Designing a minibinder for spore protein SP21

The target is spore protein SP21 from Desulfovibrionaceae.

Target sequence: MSEVAKKEAVKELSRFRPATDILEREDGFHIFMDMPGVSREDMAIDLEEDELTVTGRSDQCPLPGEKFVEAQFGACEYVRSISISDIVDRERIKASLENGVLELFLPKVEKVQPKRITIQAQ

Starting binder: PEVLKELLSQFPVLYASLPSPGDRYVRKEGDKEIRYEFFFDENGKIVRIEEYVNGELRRVYVN

The two are predicted to dock like this:
Amino acid sequence: MSEVAKKEAVKELSRFRPATDILEREDGFHIFMDMPGVSREDMAIDLEEDELTVTGRSDQCPLPGEKFVEAQFGACEYVRSISISDIVDRERIKASLENGVLELFLPKVEKVQPKRITIQAQ
Amino acid sequence: PEVLKELLSQFPVLYASLPSPGDRYVRKEGDKEIRYEFFFDENGKIVRIEEYVNGELRRVYVN
Repeated sequence: MSEVAKKEAVKELSRFRPATDILEREDGFHIFMDMPGVSREDMAIDLEEDELTVTGRSDQCPLPGEKFVEAQFGACEYVRSISISDIVDRERIKASLENGVLELFLPKVEKVQPKRITIQAQ
Repeated sequence: PEVLKELLSQFPVLYASLPSPGDRYVRKEGDKEIRYEFFFDENGKIVRIEEYVNGELRRVYVN
């Protein structure tokens, strides 16, 4: 009985695009995505070619309920894709998830500043 | 100043710091793209914020 119910729920996952804020600063891009109810185990961040894709599943999404029944919470999937600029250092991308908000830091490639190299005489 | 604080309180980045010169801010909600441009005086204080919705200027906030 529970296996049949799980099978039907899987075929009908609602997909939401999370509200997303993007702040570009001198040090890089700071991205915030609202994904209530998503835990780290259910979140994936994939980068392919120039597309960063965030997905996250939650079983705590408020779904429309029947009029005479309490509001139901069910499964949903958050999905958002972001094109990554060439100035982003993809090796130093950082992510953290706190209180259902994903914080992404996409640091810019650091320009090499001239450094004076001291040569010691022997 | 109070209008500026109220606007900024709607941004998740309020855990960090107020906008600095050179910052660009975009918010995406559903199909809407809201872009904010920040303008500063010689002392680094915000004096104007322009709000664009889907590329069209919607509102101007002045300090």

Every complex described here is a computed model, and every binding outcome is a prediction rather than a measurement.

The first step mutates the binder's Val13, a helix residue resting against target Leu23 and Phe32, to Ile. The predicted affinity roughly equals that of the starting design, which remains the incumbent, the best design so far. Ile keeps both contacts and also reaches target His30, but its extra methyl group appears to add little.

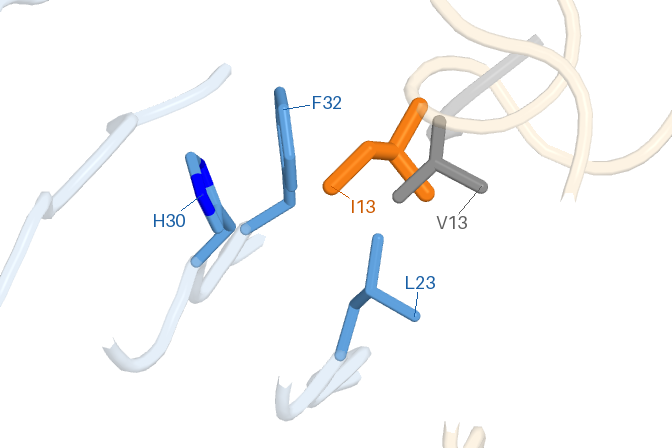
Val13 (gray) to Ile (orange), with target Leu23, His30 and Phe32 in blue. These views use one predicted model apiece and draw its polar contacts as dashes; the description keeps to bonds found in a majority of the models.

Next, binder Gly30, a loop residue that grazes target Arg17 and Arg80, becomes Pro. Carrying this mutation, the binder is predicted to bind less well than the incumbent. It cannot be placed reliably on the target, perhaps because proline restricts a loop that needs glycine's flexibility.

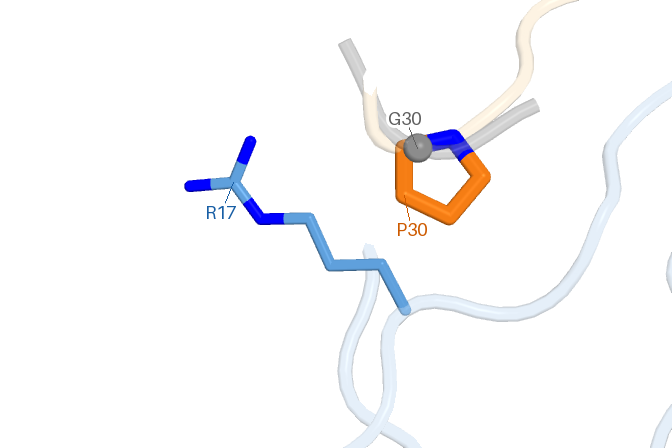
Gly30 to Pro, with target Arg17.

Two binder mutations come together: Tyr25 to Asn and Gly30 to Gln. Tyr25, on the first strand, hydrogen-bonds to target Asp21 and lies against both it and Leu23. In the model, the pair seems to hurt badly. No dependable pose emerges, and this step alone cannot divide the blame.

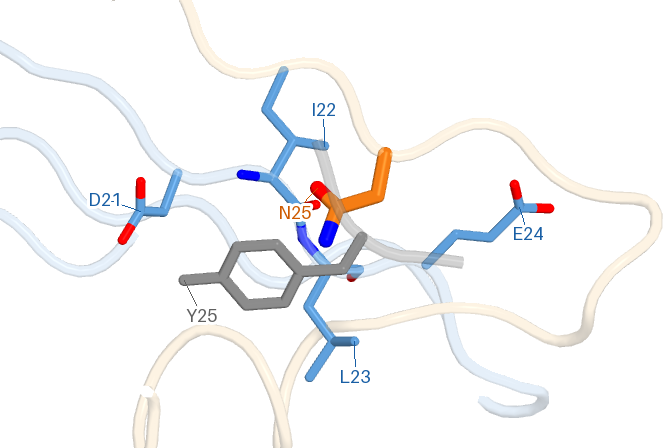
Tyr25 to Asn, overlaid on the incumbent's pose, with target Asp21 and Leu23.

Binder Tyr25, the partner of target Asp21 and Leu23, now becomes Glu. The change is predicted to weaken the interaction greatly, and the pose is uncertain. Losing the aromatic ring probably costs packing, and a negative charge beside Asp21 may add repulsion.

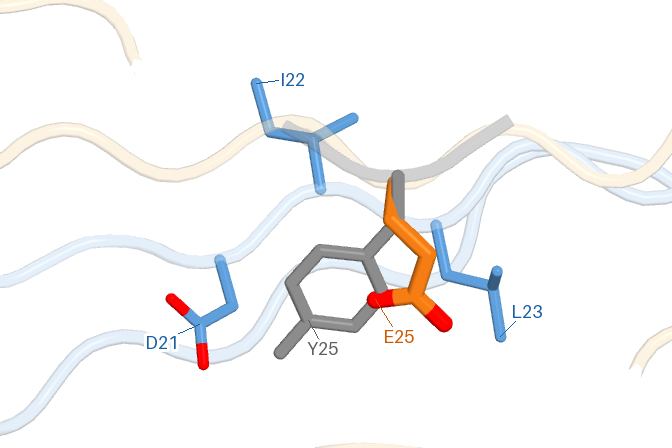
Tyr25 to Glu, overlaid on the incumbent's pose, with target Asp21, Ile22 and Leu23.

The next step changes Leu18 to Gln and Asp23 to Glu in a binder loop. Both engage target Arg25, Leu18 by a backbone hydrogen bond and Asp23 by a salt bridge, and Asp23 also touches target Leu23. The computed affinity trails the incumbent's. Without a trustworthy pose, neither mutation can be singled out.

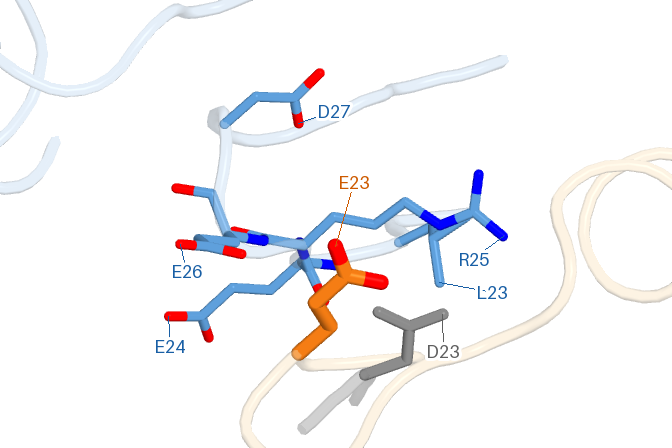
Asp23 to Glu, overlaid on the incumbent's pose, with target Leu23 and Arg25.

Binder Pro19 goes to Leu and Arg48 to Lys. The loop proline only brushes target Arg25, while Arg48, on the third strand, has no lasting target contact. With both mutations, the binder is impaired in predicted binding and has no settled pose. Such sparse contacts do not explain the loss.

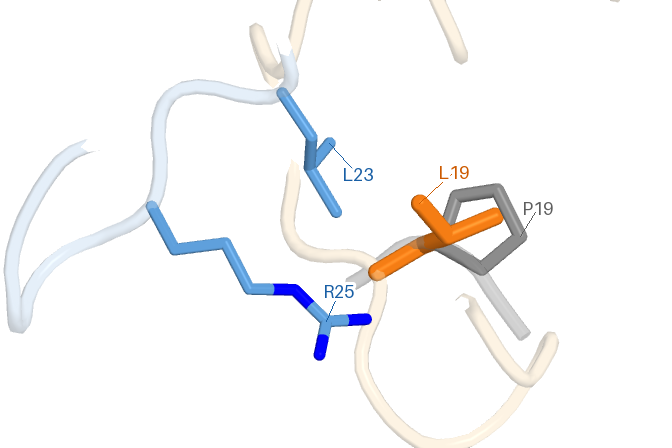
Pro19 to Leu, overlaid on the incumbent's pose, with target Leu23 and Arg25.

Binder Tyr25 to Asn returns on its own, replacing the ring that meets target Asp21 and Leu23. The thing to know is that it sharply weakens the modeled interaction, with no help from a mutation at Gly30. The pose is unresolved, but Asn is probably too short to reproduce tyrosine's combination of packing and hydrogen bonding.

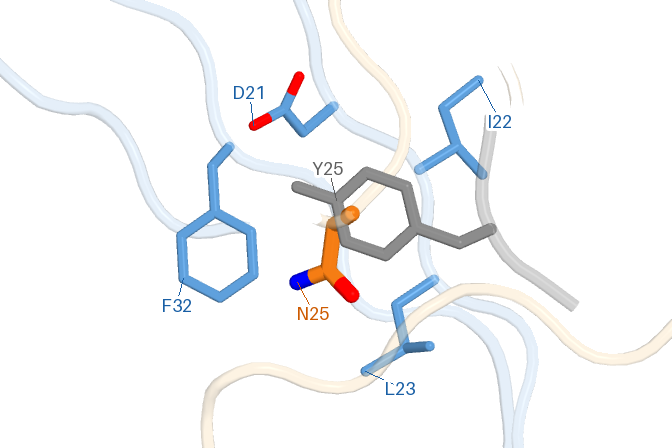
Tyr25 to Asn, overlaid on the incumbent's pose, with target Asp21, Leu23 and Phe32.

Binder Pro19, at the fringe of target Arg25, becomes Asp, while Arg27 becomes Lys. Arg27, on the first strand, leans on target Asp21 and forms a salt bridge with it. The combination seems to hurt predicted binding, leaving the placement unclear. Lys keeps the positive charge, so the cause could be the loss of arginine's broad tip, the altered loop, or both.

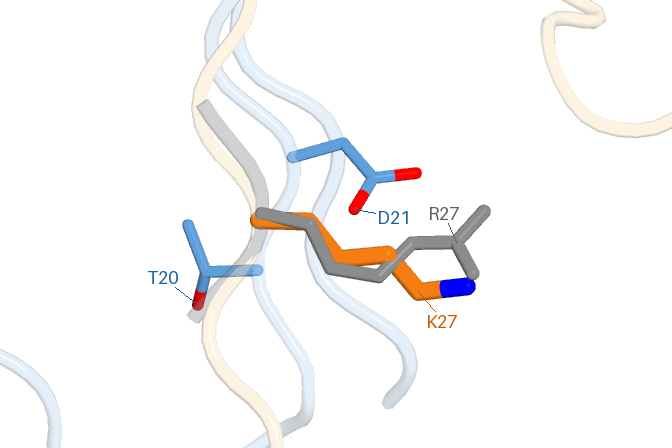
Arg27 to Lys, overlaid on the incumbent's pose, with target Thr20 and Asp21.

Now binder Ser17 goes to Arg and Arg24 to Val. The loop serine hydrogen-bonds to target Arg25, and the strand arginine holds target Glu24 through backbone pairing, packing and a salt bridge. The expected affinity falls short of the incumbent's, with no reliable pose. Val cannot form that bridge, and the new Arg may repel target Arg25, so either could contribute.

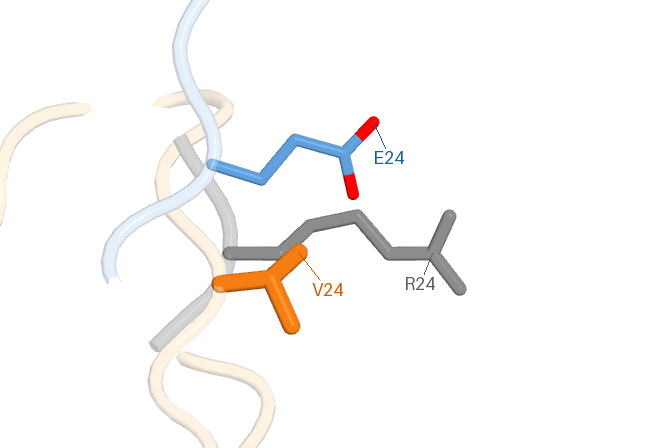
Arg24 to Val, with target Glu24.

Binder Lys28, whose backbone pairs with target Thr20 from the first strand, becomes Val. Carrying it, the binder is essentially unchanged in predicted binding, so the incumbent stays. The backbone bond survives, as it needs no particular side chain, and a new contact with target Arg80 brings no evident gain.

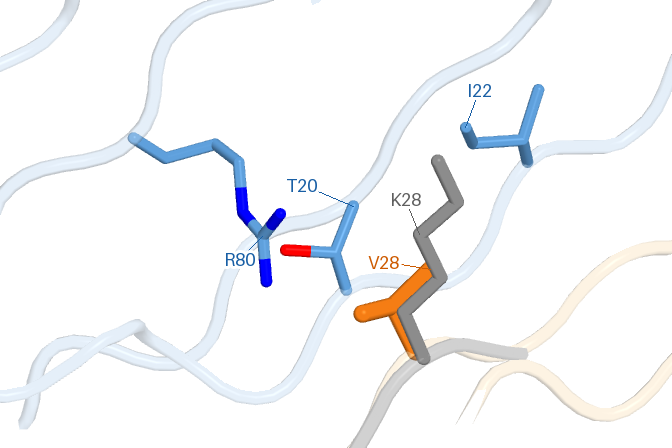
Lys28 to Val, with target Thr20, Ile22 and Arg80.

Binder Asp23, which touches target Leu23 and pairs its charge with target Arg25, changes to Tyr. This mutation weakens the modeled interaction. Its new contacts are uncertain, but a neutral ring cannot keep the salt bridge, a likely reason for the loss.

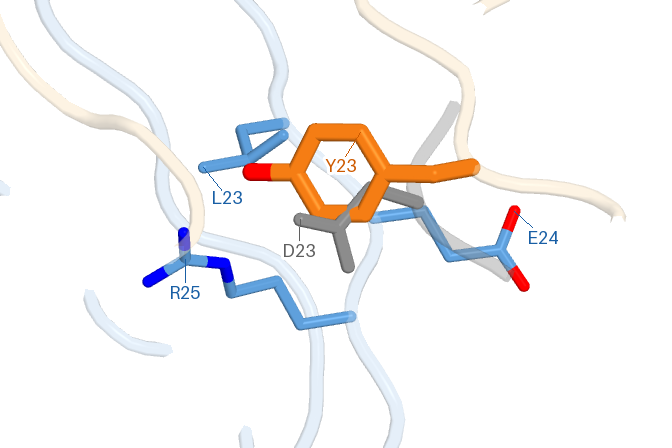
Asp23 to Tyr, overlaid on the incumbent's pose, with target Leu23, Glu24 and Arg25.

The same Asp23 next becomes Gly, alongside Phe11 to Val at a binder loop position that skims target Asp21. Together they seem to hurt predicted binding severely, and no convincing pose results. Gly gives up the salt bridge and may loosen its loop, though removing the bulky Phe could also unsettle the binder.

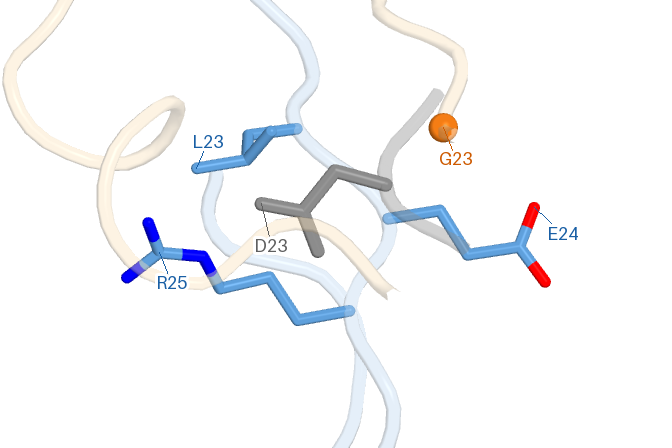
Asp23 to Gly, overlaid on the incumbent's pose, with target Leu23, Glu24 and Arg25.

Binder Arg27, the salt-bridge partner of target Asp21, is mutated to Glu. The predicted affinity lags far behind the incumbent's. The model cannot place this variant with confidence, but reversing the charge plausibly turns attraction to Asp21 into repulsion.

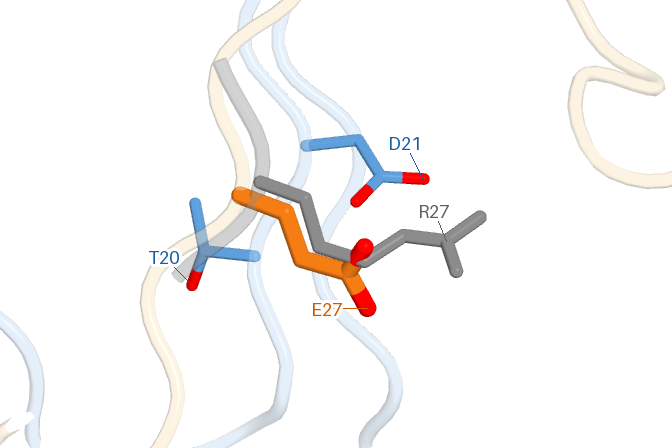
Arg27 to Glu, overlaid on the incumbent's pose, with target Thr20 and Asp21.

Binder Lys28, with its backbone bond to target Thr20, now becomes Tyr. With this mutation the binder is improved in predicted binding, and it becomes the incumbent. Tyr keeps the bond and settles against target Thr20 and Ile22. Its broad ring probably covers nonpolar surface that neither Lys nor Val engages.

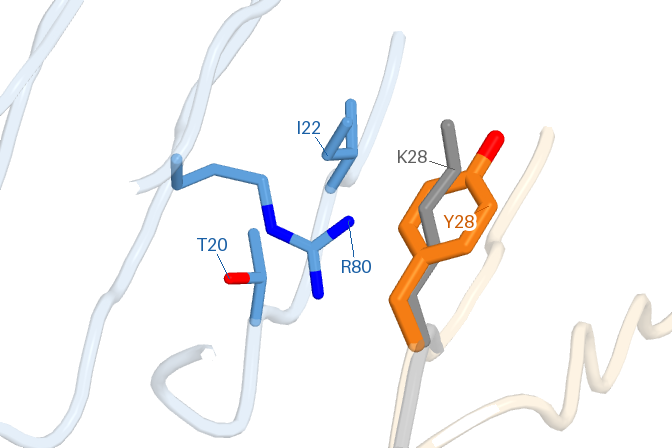
Lys28 to Tyr, with target Thr20, Ile22 and Arg80.

The binder's new Tyr28, lying over target Thr20 and Ile22, is changed to Gln. The thing to know here is that the computed interaction weakens, so Tyr stays. Gln retains the backbone bond and adds a hydrogen bond to target Arg80, but the ring's packing disappears, as does that of binder Arg24 against target Glu24. The polar contact apparently does not repay those losses.

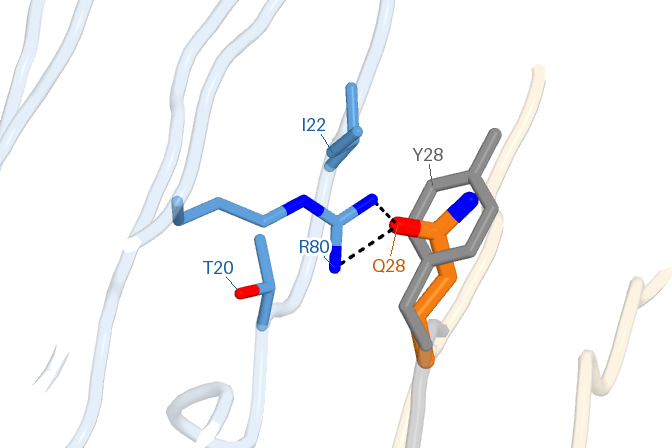
Tyr28 to Gln, with target Thr20, Ile22 and Arg80.

Two binder loop residues change next, Ser17 to Asn and Lys45 to Glu. Ser17 hydrogen-bonds to target Arg25, while Lys45 makes no persistent target contact. The pair seems to help predicted binding, and both mutations join the incumbent. Asn trades the hydrogen bond for contact with target Leu23, which binder Tyr25 stops touching, and Glu45 stays off the interface. The new packing may matter, but so may the shift in charge, and neither is tested alone.

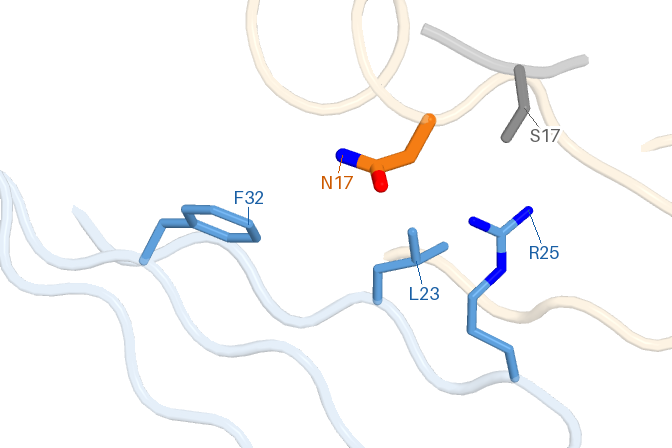
Ser17 to Asn, with target Leu23, Arg25 and Phe32.

Binder Leu18, which has a backbone hydrogen bond to target Arg25, becomes Pro. The predicted affinity exceeds the incumbent's, and Pro is carried forward. The contact is unchanged, so it does not explain the gain. Proline may hold the loop in a shape suited to binding.

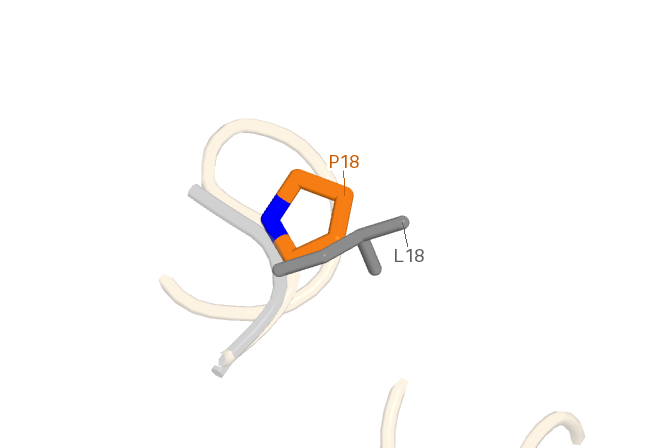
Leu18 to Pro, with no target residue near enough to draw.

Binder Asn17, resting on target Leu23, is lengthened to Gln. Carrying it, the binder is expected to bind less well, and Asn stays. Gln keeps that contact and hydrogen-bonds to target Arg25, while binder Arg24 gains packing against target Glu24. The added contacts do not account for the decline, though a longer side chain may cost more to hold still.

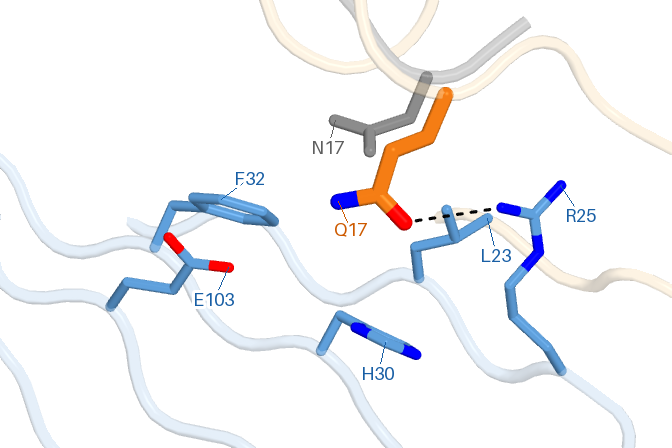
Asn17 to Gln, with target Leu23, Arg25, His30 and Phe32.

Binder Pro18, bonded through its backbone to target Arg25, becomes Asp. The change seems to hurt in the model, so the incumbent keeps Pro. The backbone bond persists, and Asp forms no salt bridge with that arginine. Since Leu, Pro and Asp all make the same contact, loop stiffness is a plausible difference.

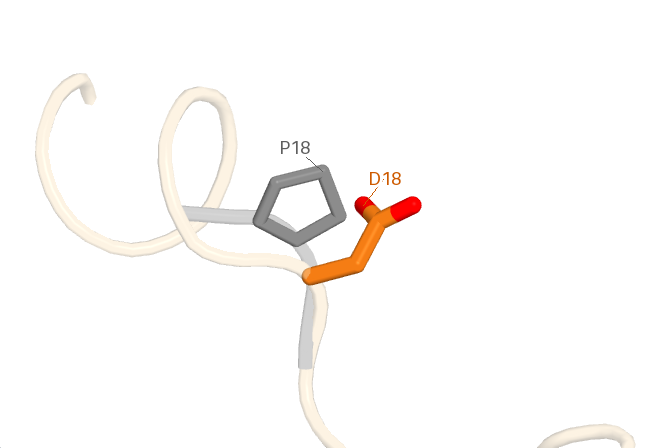
Pro18 to Asp, with no target residue near enough to draw.

The best design overall combines Ser17 to Asn, Leu18 to Pro, Lys28 to Tyr and Lys45 to Glu. It is predicted to bind far better than the start, with a confidently modeled interface.

Final binder: PEVLKELLSQFPVLYANPPSPGDRYVRYEGDKEIRYEFFFDENGEIVRIEEYVNGELRRVYVN

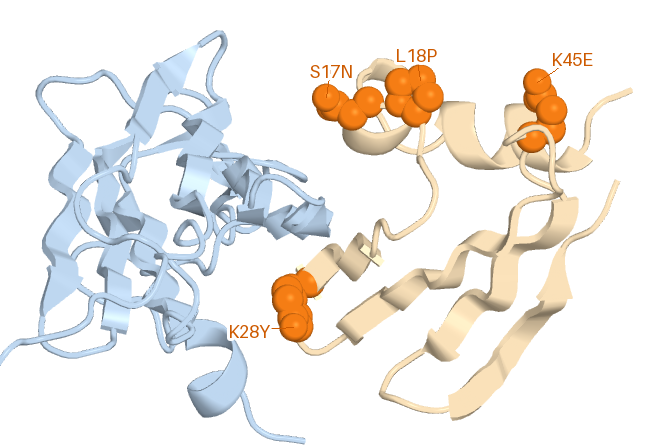
The final complex, with the target pale blue, the binder pale orange and the mutated side chains as orange spheres.

For SP21, the predictions favor a binder strand whose backbone at positions 24, 26 and 28 pairs with target Glu24, Ile22 and Thr20. Along it, they favor Tyr25 for packing and hydrogen bonding with target Asp21, and a positive Arg27, which bridges to target Asp21 and Asp34 in the final model. An aromatic Tyr does best of the residues tried at binder position 28, although only its backbone bond persists in that model.

Beside the strand, the models favor a binder with an acidic Asp23 facing target Arg25, a small hydrophobic Val or Ile at 13 against target Phe32, a rigid Pro18, and Asn rather than Gln at 17 against target Leu23. They argue most strongly against Asn or Glu at binder position 25 and a negative charge at 27, and also against Tyr at 23 and Pro at 30. An extra hydrogen bond is not enough to recommend a mutation, since Gln adds one at either 17 or 28 and still lowers predicted affinity.